The starting design was a nanobody against ferrous iron transport protein A from Agrococcus.

Target sequence: MAIMSSTQRGTAPRAAHVATRRVRDDLWRVVSASGLALGYIARVEGPGGPAFESRRLLPGGTTLLPIGRGWSLDDALACFTGP

Starting nanobody: QVQLQESGGGLVQAGGSLTLSCAVSGLTSSNTPVGWFRQAPGKEREFVAAIAWSRDSTYYTDSVKGRFTISRDNAKNTVFLQMNSLKPEDTAVYYCAAGRRKRRYVYLSEEEYAYWGQGTQVTVSS

Backbone model:
Amino acid sequence: MAIMSSTQRGTAPRAAHVATRRVRDDLWRVVSASGLALGYIARVEGPGGPAFESRRLLPGGTTLLPIGRGWSLDDALACFTGP
Amino acid sequence: QVQLQESGGGLVQAGGSLTLSCAVSGLTSSNTPVGWFRQAPGKEREFVAAIAWSRDSTYYTDSVKGRFTISRDNAKNTVFLQMNSLKPEDTAVYYCAAGRRKRRYVYLSEEEYAYWGQGTQVTVSS
């Protein structure tokens, strides 16, 4: 089903300030200022070299949704602070 | 206000090519991430390709890599999806979508896109 105005659907928490904690060589956990886990950033191979994929933890706590890709950790982190 | 209008859909035989266009209007539209999604009959809408404000900032779902090319003409405020080597499995309504802000990254999920076109039908016959 196409939901043309559904940016408000499937909402996971977004925070004004986020930080990363490296958990493996190619994986970072993204946390809010209060320490709430928001998701992960993974370094992945892309056509132009390494990229950073942001994965948001959905409500319910067990599903990760790929939400964006950037060329740097900082670009990927920005996916968690909202549009 | 950002508005998106798709064009270029149609009926094409397998192995053929089509170019879809997404005309983007509004003060922030030429610099925002734009993505293409598609919805086949009976299936959920899925990500196809996206481009950010930089031309180096593209991403494709695995099933279209090497066959589809997304590009952007900022002077015309238009994003293109060149679809080559089309297969019947590519039959779908194709939607373009745009984010709110200039970004160097692309969005992979439809929830991140604020503005949507009405869709254009692509039908690939065998």

Every structure and binding effect here came from a prediction model, so each is a plausible estimate and none was measured. Numbering is sequential along each chain, with no antibody scheme.

The nanobody sat on the target mainly through CDR3. Binder V106 and L108 made backbone hydrogen bonds to a target strand at R69 and I67, while binder R104 and Y105 met the helix carrying D75, A78 and C79. Other CDR3 arginines reached the target's C-terminal tail, and CDR2 rested against target R69 and W71. Each mutant was built on the incumbent, the best design up to that point.

## Mutant 1: R100D/S109T/E111D

Binder R100 lay against target P83 and S109 against I67, while E111 grazed R56 and L65. The mutant ranked worse. It could not be placed reliably, so contacts did not explain the loss.

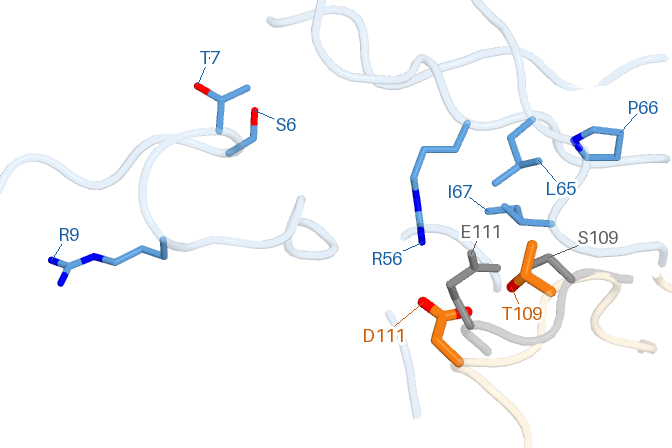
S109T/E111D near target R56, L65 and I67, with old side chains gray, new ones orange and target residues blue. These views use one predicted model apiece and draw its polar contacts as dashes; the discussion ignores those that don't recur across predictions.

## Mutant 2: R104Y/Y105R

Binder R104 formed a salt bridge with target D75, and Y105 covered D75, A78 and C79. Exchanging them reduced predicted binding. No dependable pose emerged, but the charge and the ring were apparently not interchangeable along this helix.

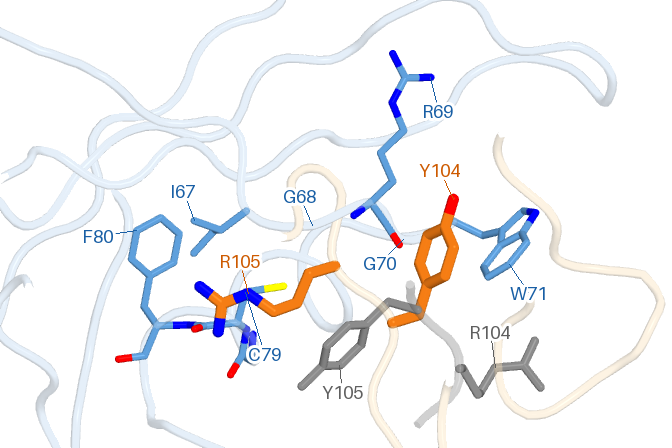
R104Y/Y105R laid onto the incumbent's pose, near target W71, A78 and C79.

## Mutant 3: R100K/Y107F/L108K

Binder R100 touched target P83, Y107 made only glancing contacts, and L108 lay across target E53 and P66 through R69. Predicted affinity decreased, and the placement was uncertain. A charged lysine may have been a poor replacement for leucine against the strand, though L108K was not tested alone.

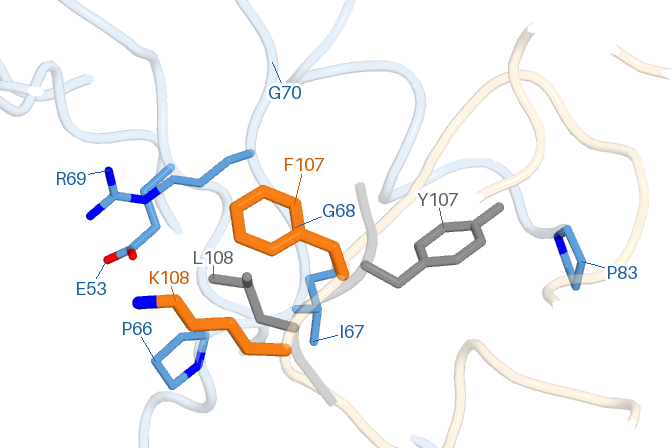
Y107F/L108K laid onto the incumbent's pose, near target E53, P66 and I67.

## Mutant 4: R101L/R103Y

Binder R101 and R103 hydrogen-bonded to the target backbone at P83 and G82, respectively. The pair of substitutions was predicted to diminish binding. The pose was unresolved, although leucine's inability to make side-chain hydrogen bonds could have contributed.

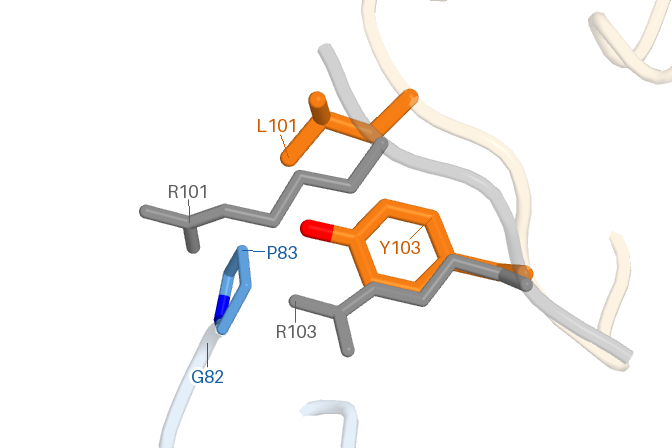
R101L/R103Y beside target G82 and P83.

## Mutant 5: Y105E/V106N

Binder Y105 rested on the target helix, and V106 paired with the backbone of target R69. This mutant ranked worse and gave no trustworthy pose. Putting glutamate near the target's acidic D75 was a plausible liability.

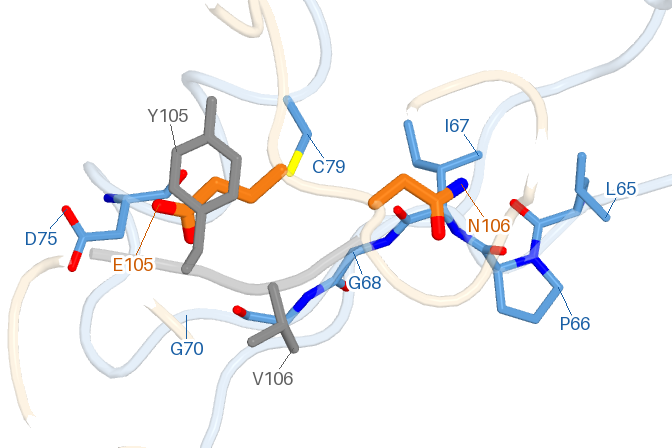
Y105E/V106N overlaid on the incumbent's pose, with target R69, D75 and C79.

## Mutant 6: R103W/V106Y/Y107M

Binder R103 and V106 bonded to the target backbone at G82 and R69, while Y107 brushed I67, G68 and P83. Predicted binding was reduced. Without a reliable structure, crowding by the new aromatic rings remained a guess.

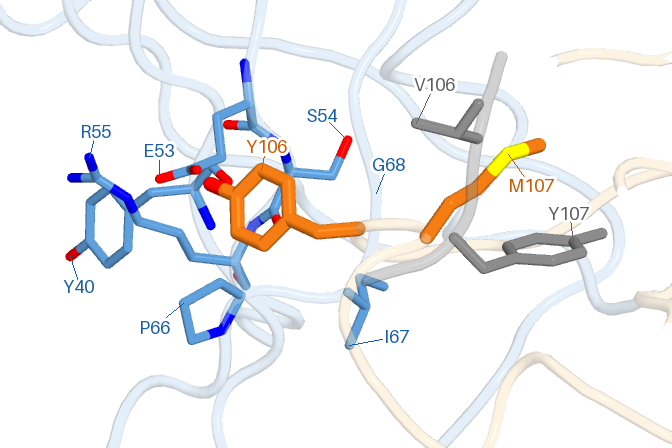
V106Y/Y107M overlaid on the incumbent's pose, with target E53, I67 and G68.

## Mutant 7: V106T/E110I

Binder V106 held target R69 through its backbone, whereas E110 had no lasting contact. Predicted affinity fell. Threonine can make the same backbone bond, and the uncertain pose offered no explanation.

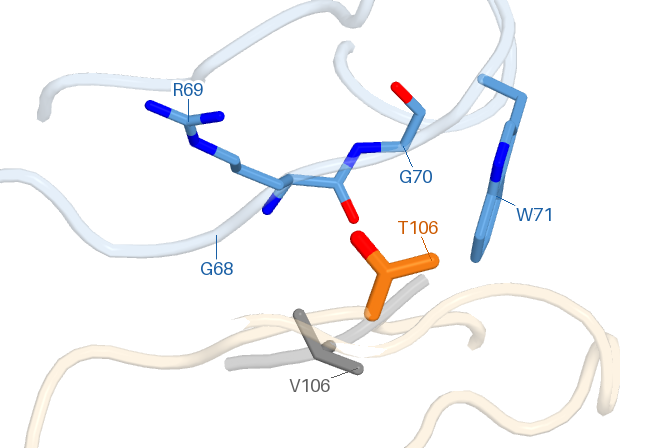
V106T laid onto the incumbent's pose, beside target G68 through W71.

## Mutant 8: Y59E

In CDR2, binder Y59 leaned on target R69 and hydrogen-bonded to it. The substitution ranked worse. Glutamate could in principle pair with arginine, but no credible pose supported that pairing in this background.

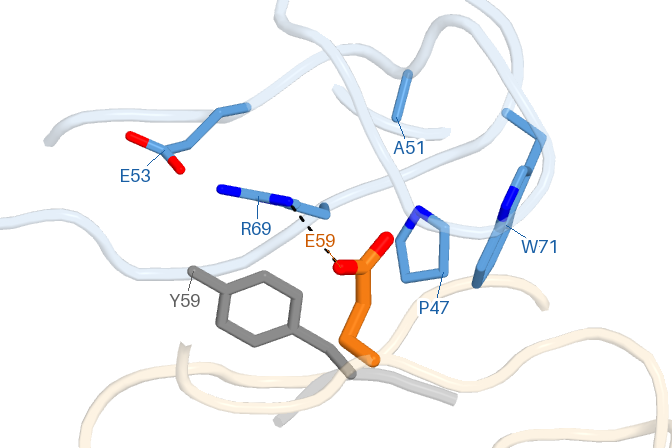
Y59E near target E53, R69 and W71.

## Mutant 9: Y105F/Y113S

Binder Y105 contacted target D75, A78 and C79, while Y113 had no regular partner on the target. Together the substitutions were predicted to diminish binding. The complex was too uncertain to show whether the lost hydroxyl at 105 or the lost ring at 113 mattered.

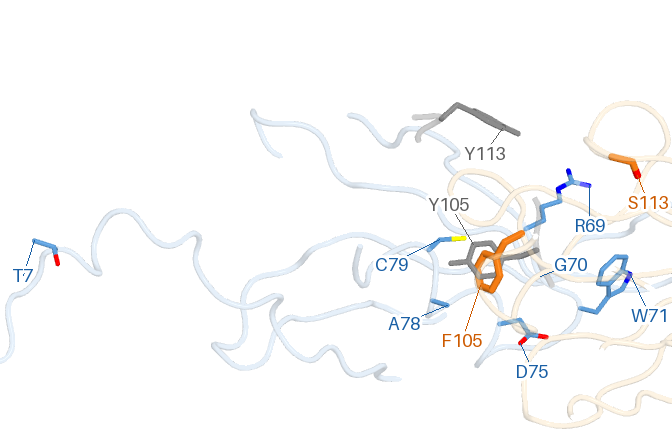
Y105F/Y113S with target W71, D75, A78 and C79.

## Mutant 10: Y59L

Leucine replaced the binder tyrosine that lay against target R69 and bonded to it. Predicted binding was reduced, leaving the starting design as the incumbent. No firm pose emerged, but both replacements at 59 suggested that this background relied on tyrosine's ring or hydroxyl.

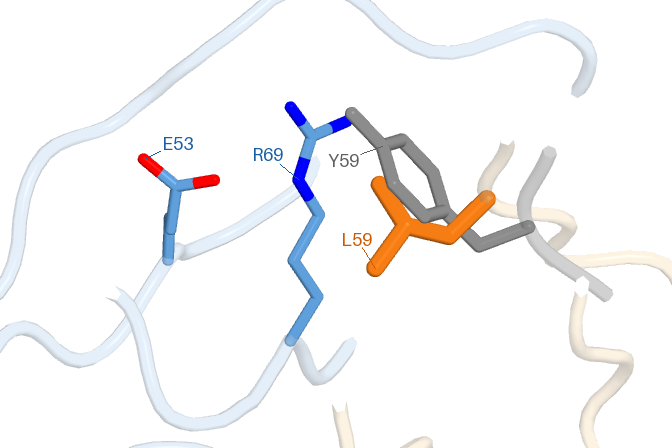
Y59L beside target E53 and R69.

## Mutant 11: Y105F/S109A/E112Q

Binder Y105 sat on the target helix, S109 and E112 touched target I67, and E112 also formed a salt bridge with R56. The mutant ranked better and became the incumbent.

F105 and A109 kept their predecessors' contacts, while Q112 only skimmed the target. Binder V106 gained packing against target R69, but binder S57 lost W71 and R103 lost its bond to G82. Removing hydroxyls may have suited the nonpolar surfaces of target A78, C79 and I67. No single substitution could be credited, and Y105F had also appeared in mutant 9.

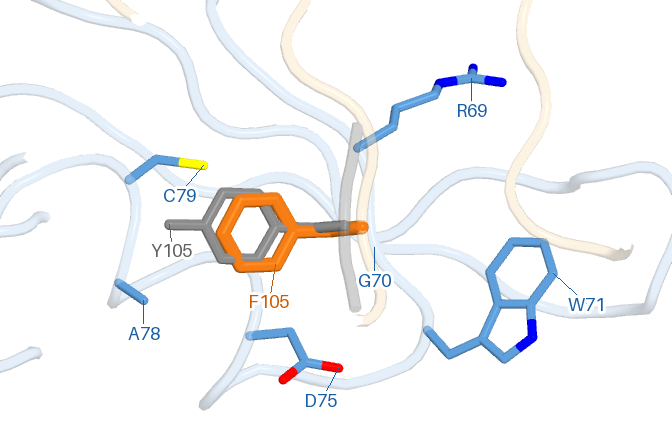
Y105F with target D75, A78 and C79.

## Mutant 12: R103T

Binder R103 now made only fleeting contact with target A78, G82 and P83. Predicted affinity increased greatly, and R103T was carried forward. T103 hydrogen-bonded to target D75. A short polar side chain probably fitted beside the helix better than a long, flexible arginine with little to hold.

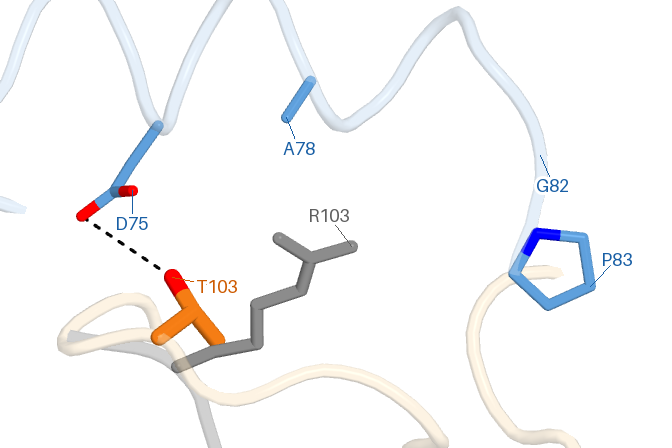
R103T among target D75, A78, G82 and P83.

## Mutant 13: W53G/K102P/A109S

Binder W53 in CDR2 and K102 in CDR3 had no persistent target contacts, while A109 rested on target I67. The mutant ranked far worse. S109 still touched I67, and target D75 traded its hydrogen bond with binder T103 for a salt bridge with R104. Glycine loosens a backbone and proline restricts it, so altered loop shapes were a possible cause.

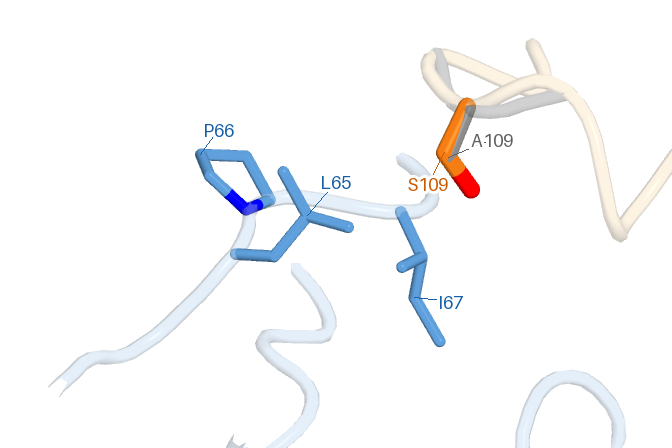
A109S beside target L65, P66 and I67.

## Mutant 14: Y59E/R104S

In the incumbent, binder Y59 lay against target R69 without its original hydrogen bond, and R104 scarcely reached D75. Predicted binding improved, making this the new incumbent.

E59 kept the packing and added a salt bridge to R69. S104 settled against target W71 and made both backbone and side-chain hydrogen bonds to D75, while binder T103 lost its own. Serine's small size may have let the loop approach the helix more closely. Since Y59E alone had ranked worse earlier, either R104S drove the gain or the changed background now accommodated glutamate.

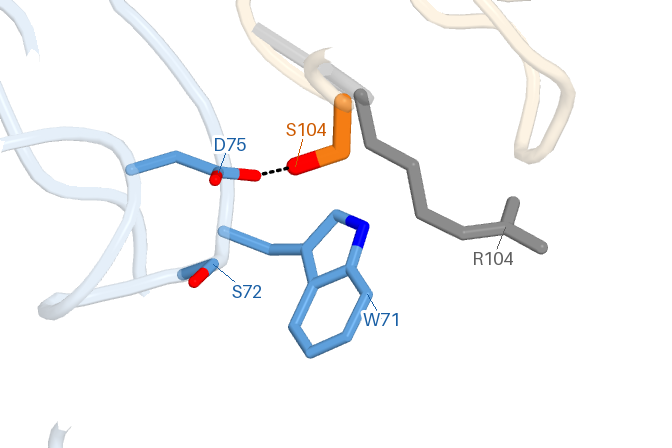
R104S beside target W71, S72 and D75.

## Mutant 15: R55T/F105I/Y107Q

Binder R55 touched target W71, and Y107 touched C79. Binder F105 nestled among target F52, G68 through G70, D75, A76 and C79. These substitutions were predicted to diminish binding sharply. T55 lost W71, I105 no longer reached F52 or G70, and Q107 merely grazed I67 and G68. The smaller side chains probably left too much surface uncovered.

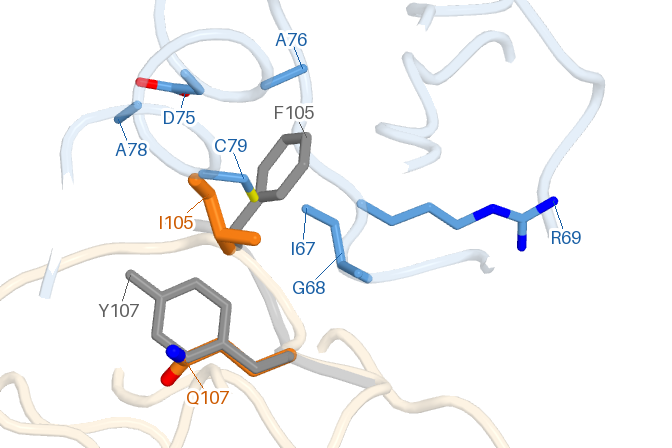
F105I/Y107Q with target G68, R69, D75 and C79.

## Mutant 16: E59N/T103K/F105Y

Binder E59 paired with target R69, T103 lightly touched D75, and F105 filled the space between strand and helix. Predicted affinity decreased steeply, and no reliable pose remained. The lost negative charge, a long cation back at 103 or a hydroxyl in the snug site at 105 could each have contributed.

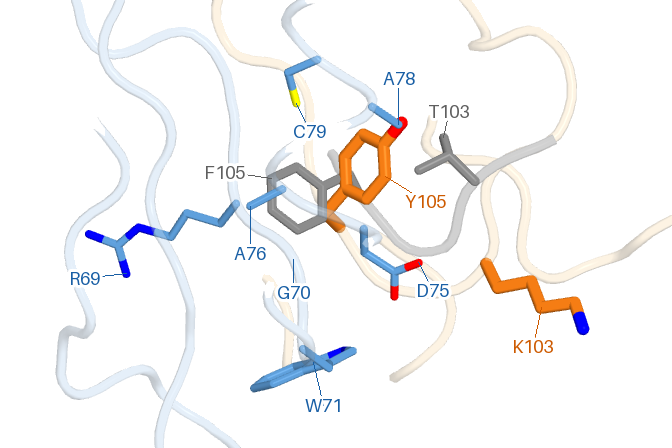
T103K/F105Y near target R69, D75, A76 and C79.

## Mutant 17: S104D/Y107F

Binder S104 engaged target W71 and D75, and Y107 lay on C79. The mutant ranked worse. F107 retained C79, but D104 made only marginal contacts, plausibly because D75 repelled it. Binder T103 regained its bond to D75, while R101 lost a hydrogen bond to target T81.

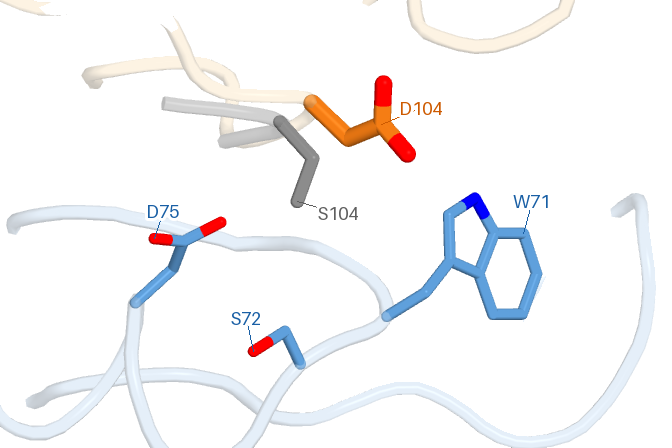
S104D beside target W71, S72 and D75.

## Mutant 18: R101Q/Q112E

Binder R101 hydrogen-bonded to target T81 and G82, while Q112 bonded to R56 and rested on I67. Predicted binding was greatly reduced. Q101 had no stable contact, and E112 formed salt bridges with target R14 and R56. Binder F105 lost target F52, and Y107 lost C79. The new charge pairs apparently could not offset the released tail and poorer packing.

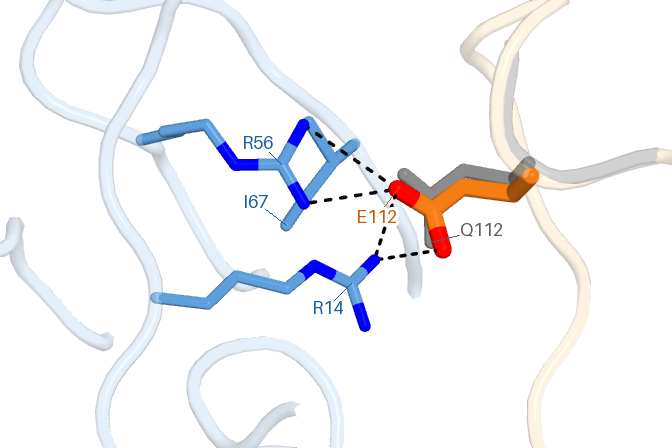
Q112E with target R14, R56 and I67, the old binder laid onto the new pose.

## The final design

Mutant 14 was the best overall and ranked far better than the start. It carried Y59E/R103T/R104S/Y105F/S109A/E112Q, and its interface was predicted with confidence.

Final sequence: QVQLQESGGGLVQAGGSLTLSCAVSGLTSSNTPVGWFRQAPGKEREFVAAIAWSRDSTEYTDSVKGRFTISRDNAKNTVFLQMNSLKPEDTAVYYCAAGRRKTSFVYLAEEQYAYWGQGTQVTVSS

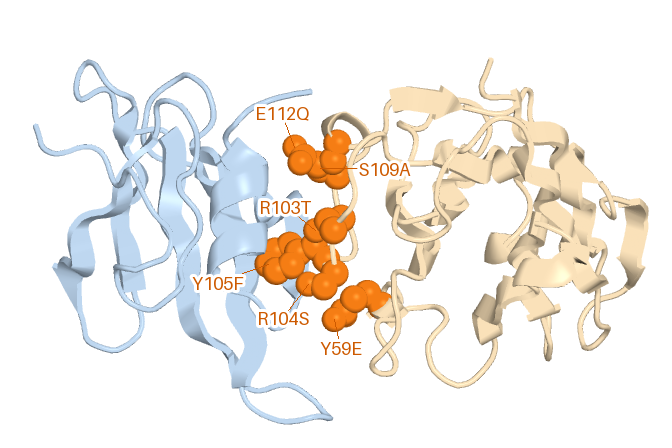
The whole final complex, with the target pale blue, the binder pale orange and side chains that differ from the start as orange spheres.

## What the target wanted

The predictions favored a CDR3 that paired with the target strand through the backbones of V106 and L108, with nonpolar L108 and A109 against target I67. They favored phenylalanine at binder 105, between strand and helix, and an aromatic ring at 107 over target C79. Near target D75, small neutral polar residues suited binder 103 and 104, with R103T the only gain traced to a single substitution.

Around this core, the preferred design held the target's tail with R101, target W71 with R55, target R69 with E59, and target R56 with E111 and Q112.

The predictions argued against acidic residues at binder 104 or 105, bulky ones at 103, lysine at 108 and removal of R101, although each was tested only alongside other substitutions. Putting glycine and proline into the loops also looked risky, even away from the contacts. An added salt bridge did not guarantee better predicted binding when packing and hydrogen bonds were lost elsewhere.